# Designing a minibinder for THEM4

Our target is the acyl-coenzyme A thioesterase THEM4, from Frankiaceae.

Target sequence: MLDALRVLRDTASGVDLPADVARNASLDIERLSGLLKPYLVADTLQAAGRTPGIGGRAHALLPMVHVDEADDNRLVGHVTFGRYYLGGFGAAHGGAIPLMFDEIMGRLSNAVGRPMARTAYLNVNFRAITPIDVRLRVEVRHDREEGRKRFLTAALYDGETVTADATALFITLKPGQR

Starting binder: DASELVLAITSVFSRKSKEYGVPLKFRIKLDEDGNIHINVKFNAGDPKALEAVALARAEADRLIRQYREEEERQ

Every structure and outcome we discuss is computed, so take each as plausible but untested by experiment.

## 1. S3M+E4V+F26D+I28R

We begin with S3M+E4V+F26D+I28R, and the predicted effect is strongly negative. In the binder's first helix, Ser3 normally hydrogen-bonds to the backbone of target Val67, and Glu4 forms a salt bridge with target Arg107. Methionine and valine can do neither. On the binder's first strand, Phe26 lies against the target's Asp71 and Asp72, which an aspartate would probably repel. The model cannot place this mutant reliably, so we keep the starting design as our parent sequence.

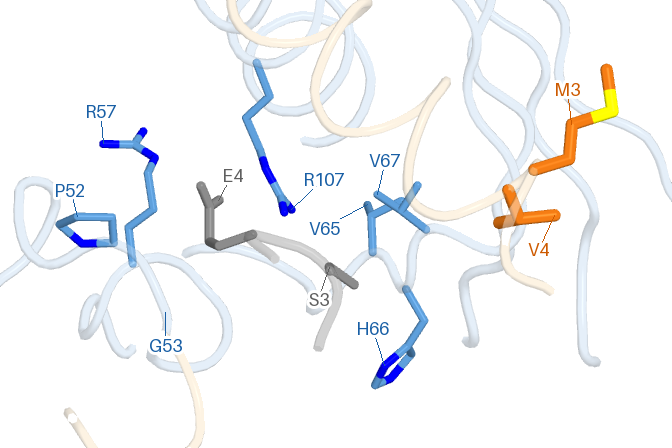
S3M+E4V overlaid on the parent's pose near target Val67 and Arg107, with old side chains gray, new ones orange and target residues blue. Each close-up shows one of several predicted models, with close polar atoms joined by dashes; the text counts only contacts that most of the models share.

## 2. S3D+L7I+R27K+K29E

S3D+L7I+R27K+K29E gives a large predicted loss. In the parent sequence, Leu7 rests against target Val67, Arg107 and Ala111, while Arg27 and Lys29 both meet target Glu69. Putting glutamate at 29 may set like charges against each other, though with no dependable pose that remains a guess.

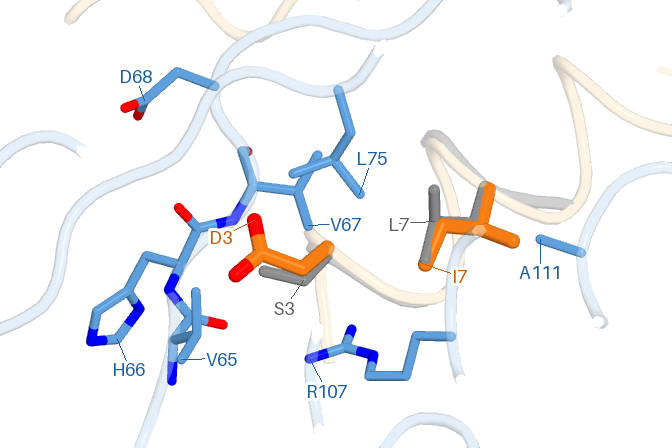
L7I+S3D overlaid on the parent's pose, with target Val67, Arg107 and Ala111.

## 3. S3Q+T10G+R27M+K29L

By the model, S3Q+T10G+R27M+K29L is far less likely to bind, and its position is uncertain. Glycine removes the side chain with which Thr10 touches target Asp71 and Val112, and may loosen the helix. Both positive charges beside target Glu69 go too.

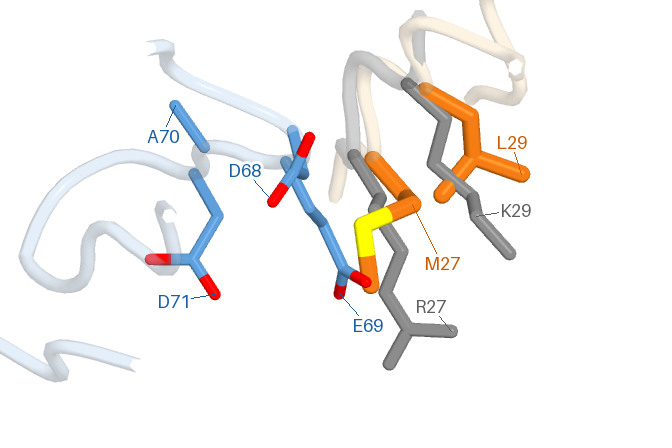
R27M+K29L overlaid on the parent's pose around target Glu69.

## 4. S3G+F26L

S3G+F26L is expected to hurt badly. We give up the hydroxyl of Ser3, beside target Val67, and the ring of Phe26, beside target Asp71 and Asp72. No convincing complex emerges, and either mutation could be responsible.

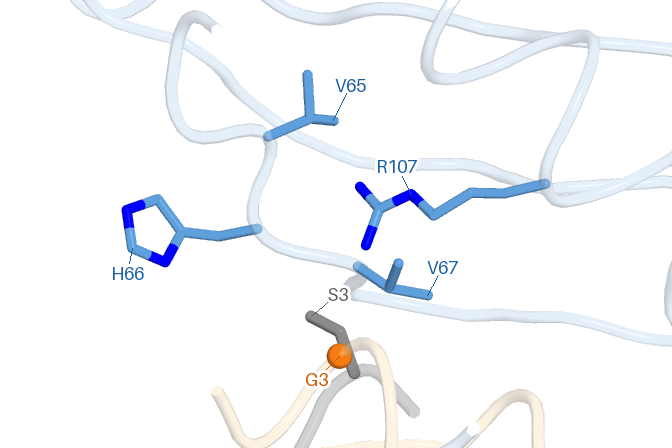
S3G beside target His66, Val67 and Arg107.

## 5. L7Y+I28V

L7Y+I28V is predicted to be highly deleterious, again without a trustworthy pose. Ile28 makes a backbone hydrogen bond to target Ala70, as in a β-sheet, and valine could in principle keep it. Perhaps tyrosine is too bulky for Leu7's place, or the smaller valine supports the binder's fold less well.

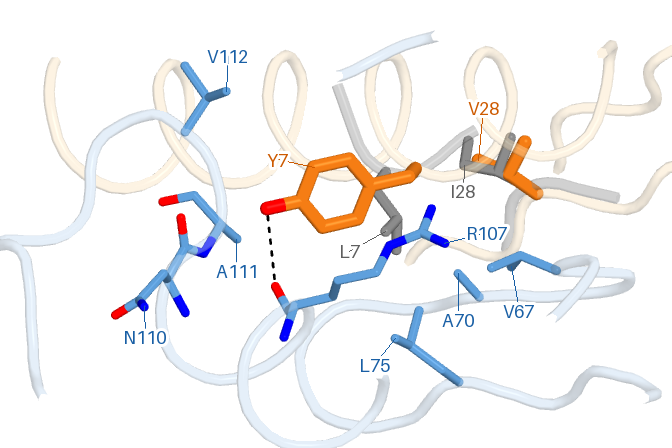
L7Y+I28V with target Val67, Ala70, Arg107 and Ala111.

## 6. E4M+T10H+F26H+R27K

For E4M+T10H+F26H+R27K we see a steep predicted loss. Methionine cannot replace Glu4's salt bridge to target Arg107, and histidines replace Thr10 and Phe26, which both touch target Asp71. The model finds no secure placement, so the parent sequence is still our starting design.

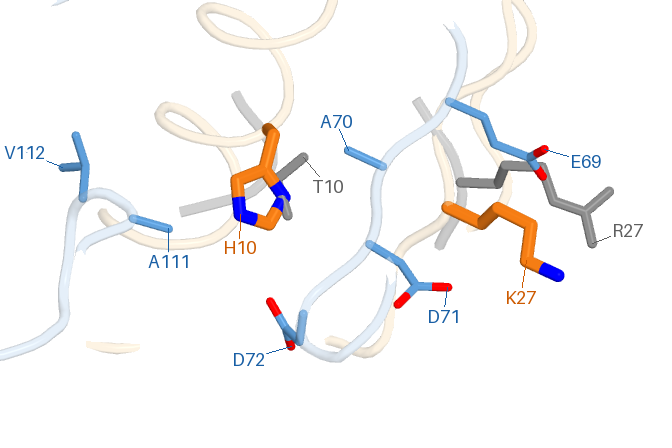
T10H+R27K near target Glu69, Asp71 and Val112.

## 7. V6I+S14R

V6I+S14R is predicted to be beneficial. Both mutations sit in the first helix. Ile6 keeps valine's contact with target Val67 and extends to Asp68. Where Ser14 hydrogen-bonded to target Asp72, Arg14 makes a salt bridge and also hydrogen-bonds to the backbone of target Val112. Meanwhile, binder Thr10 shifts from target Asp71 to Ala70.

Arginine's reach and charge seem to suit this spot, despite the like charge of target Arg114 nearby, but we cannot separate its contribution from isoleucine's. This mutant becomes the parent sequence.

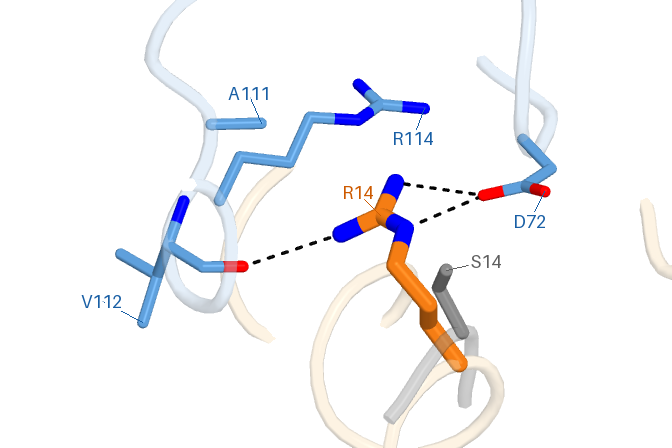
S14R among target Asp72, Val112 and Arg114.

## 8. D1Q+E4D+R27K+L30W

D1Q+E4D+R27K+L30W is expected to hurt. Asp4 and Lys27 preserve their salt bridges, and Trp30 keeps Leu30's backbone hydrogen bond to target Asp68. But look at the binder's N-terminus. Gln1 loses Asp1's hydrogen bond to target His66 and only grazes the loop around Gly53. Ser3 then trades its bond to the Val67 backbone for one to target Arg107. That rearrangement may be the cost, and we keep the parent sequence.

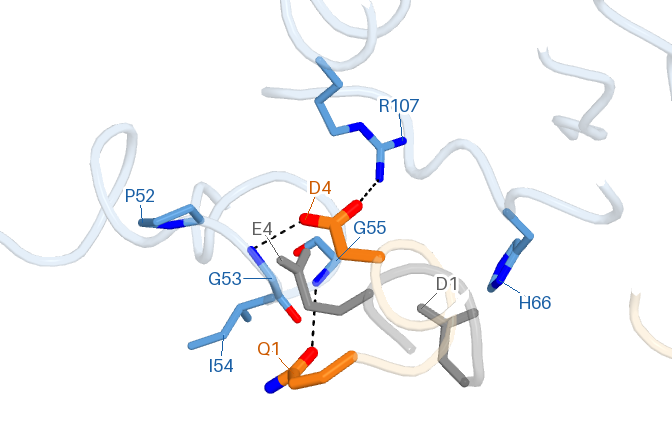
E4D+D1Q with target Gly53, His66 and Arg107.

## 9. E4D+L7M

E4D+L7M is predicted to be neutral. The shorter Asp4 still pairs with target Arg107 and adds a hydrogen bond to the backbone of Gly53. In the current parent sequence, Leu7 leans on target Leu75, and the similarly hydrophobic methionine does likewise. We adopt neither mutation here.

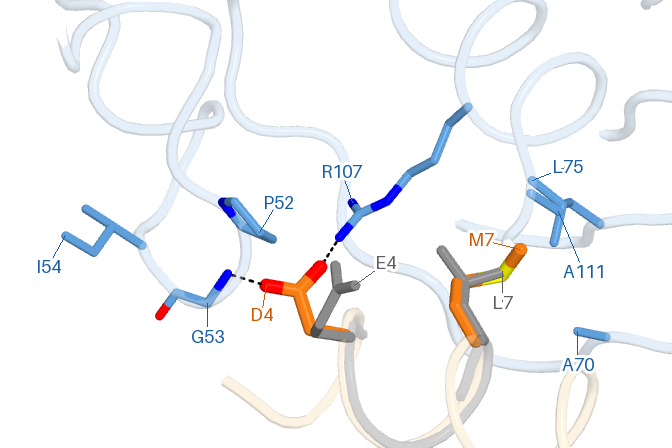
E4D+L7M with target Gly53, Leu75 and Arg107.

## 10. L7M+S11A

With L7M+S11A, the predicted outcome hardly moves. Met7 reaches target Arg107 and Ala111 as well as Leu75. Ala11 loses serine's hydrogen bond to the backbone of target Val112 but stays against that residue. The hydroxyl looks dispensable, unless methionine is compensating. The parent sequence stands.

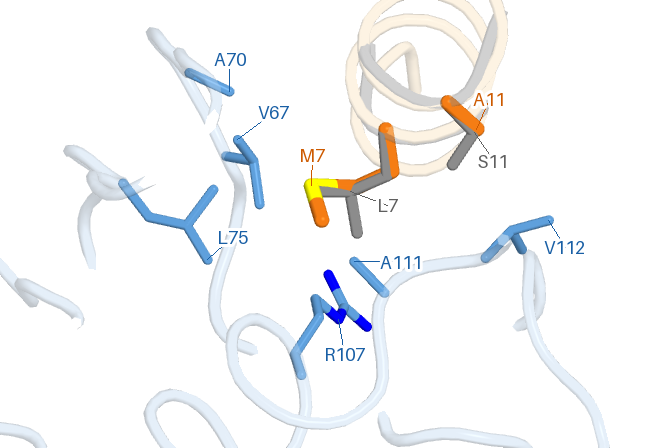
L7M+S11A near target Leu75, Ala111 and Val112.

## 11. E4D+I28Y+K29H+L30Y

The predicted effect of E4D+I28Y+K29H+L30Y is sharply negative, with no reliable pose. We have seen Asp4 tolerated, so suspicion falls on the strand that runs along target Asp68, Glu69 and Ala70. A run of rings there might disturb the backbone pairing or the binder's own fold.

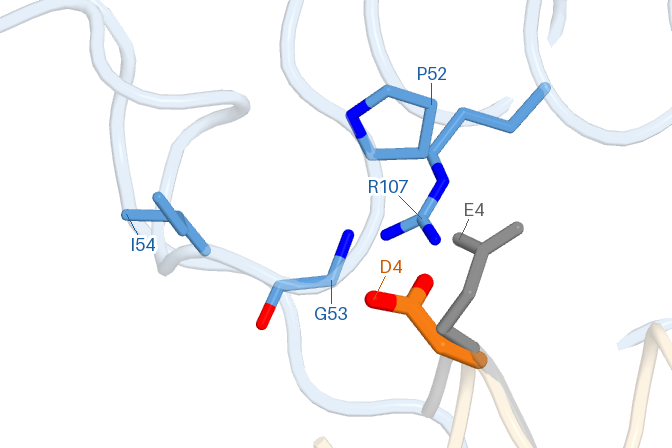
E4D overlaid on the parent's pose, with target Pro52, Gly53 and Arg107.

## 12. D1E+S3A

D1E+S3A looks conservative, yet it brings a large predicted loss. Glu1 keeps the negative charge but loses the hydrogen bond to target His66, merely brushing Gly55. Ala3 still touches target Val67 but has no hydroxyl for its backbone. These are the bonds that also disappeared in mutant 8, which suggests that they anchor this end of the helix.

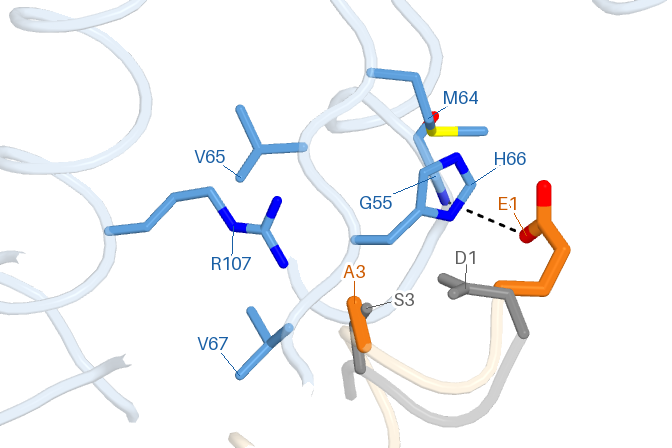
S3A+D1E with target Gly55, His66 and Val67.

## 13. L7M+K29R

L7M+K29R makes no real difference to the prediction. Met7 touches target Leu75 and Arg107. Arg29 only skims target Asp68 and Glu69, so Lys29's closer contact with Glu69 may matter little. Again, the parent sequence stays.

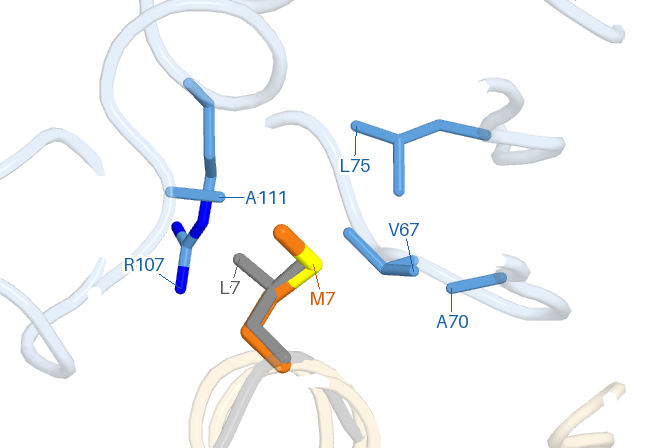
L7M with target Leu75, Arg107 and Ala111.

## 14. E4R+R27Q

E4R+R27Q is much less likely to bind, by the model. Arg4 keeps contact with target Gly53 but loses Pro52 and the salt bridge to Arg107, whose charge it now shares. Gln27 exchanges the salt bridge to target Glu69 for a hydrogen bond. Poorer charge matching is a reasonable explanation, though we cannot say which site matters more.

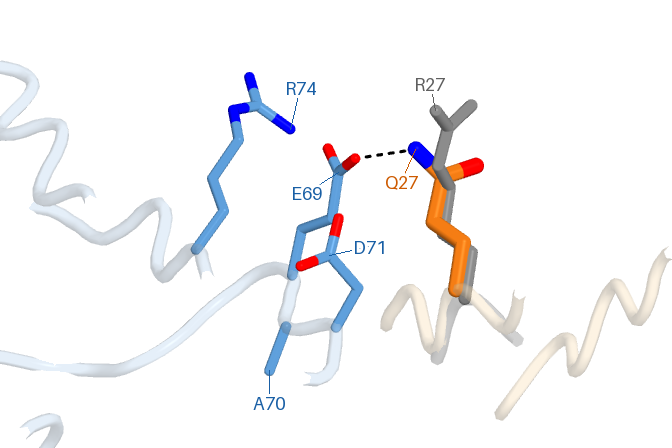
R27Q beside target Glu69 and Arg74.

## 15. K29I+L30F

K29I+L30F is predicted to be strongly deleterious. Locally, little changes: Ile29 touches target Glu69, and Phe30 keeps the backbone bond to Asp68. Over in the helix, Ser11 loses hold of target Val112, while Leu7 gains contact with Ala111 and Arg14 with Val112. Losing a positive charge beside an acidic strand may contribute, but the contacts do not explain so large a drop.

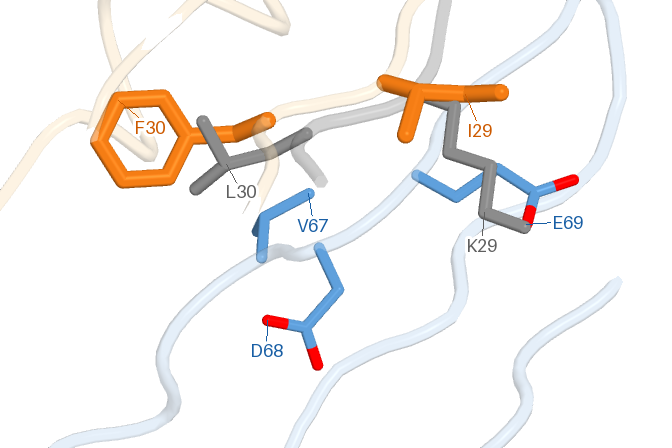
K29I+L30F along target Val67, Asp68 and Glu69.

## 16. S3W+R14Q

We expect S3W+R14Q to hurt severely, and the model cannot settle on a pose. Tryptophan puts a large ring where serine meets the backbone of target Val67, and glutamine lacks the charge with which Arg14 pairs with target Asp72. Either could unseat the helix.

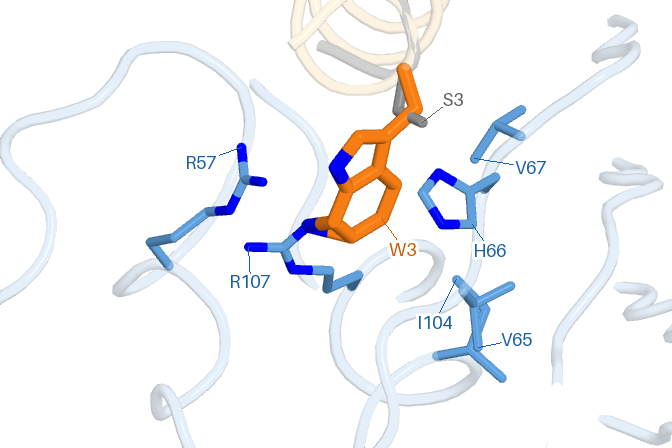
S3W near target His66, Val67 and Arg107.

## 17. S11A+R27K

S11A+R27K comes out neutral in the prediction. Lys27 maintains the salt bridge to target Glu69, and Ala11 stays against target Val112. With leucine still at position 7, this is further evidence that Ser11's hydrogen bond is optional. Our parent sequence remains V6I+S14R.

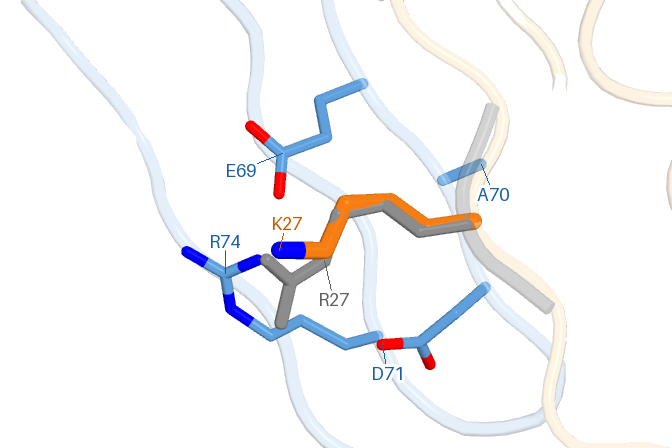
R27K beside target Glu69 and Arg74.

## 18. E4D+A8R+S11A+K29R

E4D+A8R+S11A+K29R gives a predicted gain. Asp4 rests against target Pro52 and Gly53, now without the Arg107 salt bridge. In the same helix, Ala8 had no steady contact, and Arg8 just reaches target Val112. Ala11 stays against Val112, and Thr10 regains target Asp71. On the strand, Arg29 lightly touches target Asp68 and Glu69, while Arg27 loses both its salt bridge to Glu69 and its proximity to the like charge of target Arg74.

These contacts offer no clear explanation. Only A8R is new to us, the others having appeared in neutral mutants, but it is never tested alone. We carry the whole set forward.

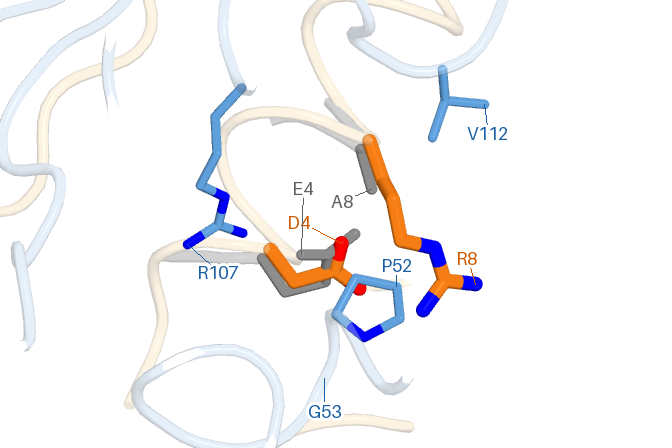
E4D+A8R with target Pro52, Gly53, Arg107 and Val112.

## What this target asks of a binder

Our best design is V6I+S14R combined with E4D+A8R+S11A+K29R. It is far more likely to bind than the starting design, by the model, and its interface is predicted with confidence.

Final sequence: DASDLILRITAVFRRKSKEYGVPLKFRIRLDEDGNIHINVKFNAGDPKALEAVALARAEADRLIRQYREEEERQ

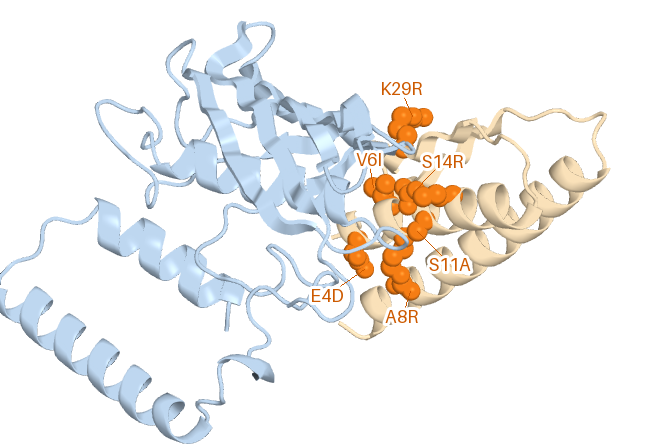
The final complex, with the target pale blue, the binder pale orange and the side chains that differ from the start as orange spheres.

So what do the predictions favor? Most mutations came in groups, so we are reading patterns. The binder presents a helix and a strand. At the N-terminus, the model prefers Asp1 bonded to target His66 and the small hydroxyl of Ser3 bonded to the Val67 backbone. Every mutant altering either residue fares worse. Position 4 suits an acidic residue beside target Pro52 and Gly53, although its salt bridge to Arg107 is not essential.

Further along the helix, the predictions favor isoleucine at 6 against target Val67, leucine or methionine at 7, threonine at 10, and a small residue at 11 against target Val112. Arginine at 14 links target Asp72 with the Val112 backbone. Arginine at 8 belongs to the best design, but its role is unclear.

On the strand, the model favors keeping Phe26 against target Asp71 and Asp72, with Ile28 and Leu30 pairing through their backbones with target Ala70 and Asp68. Positions 27 and 29, beside target Glu69, suit lysine or arginine. The predictions argue against removing those positive charges, placing arginine at 4, or putting aromatic rings at 3, 7, 28 or 30.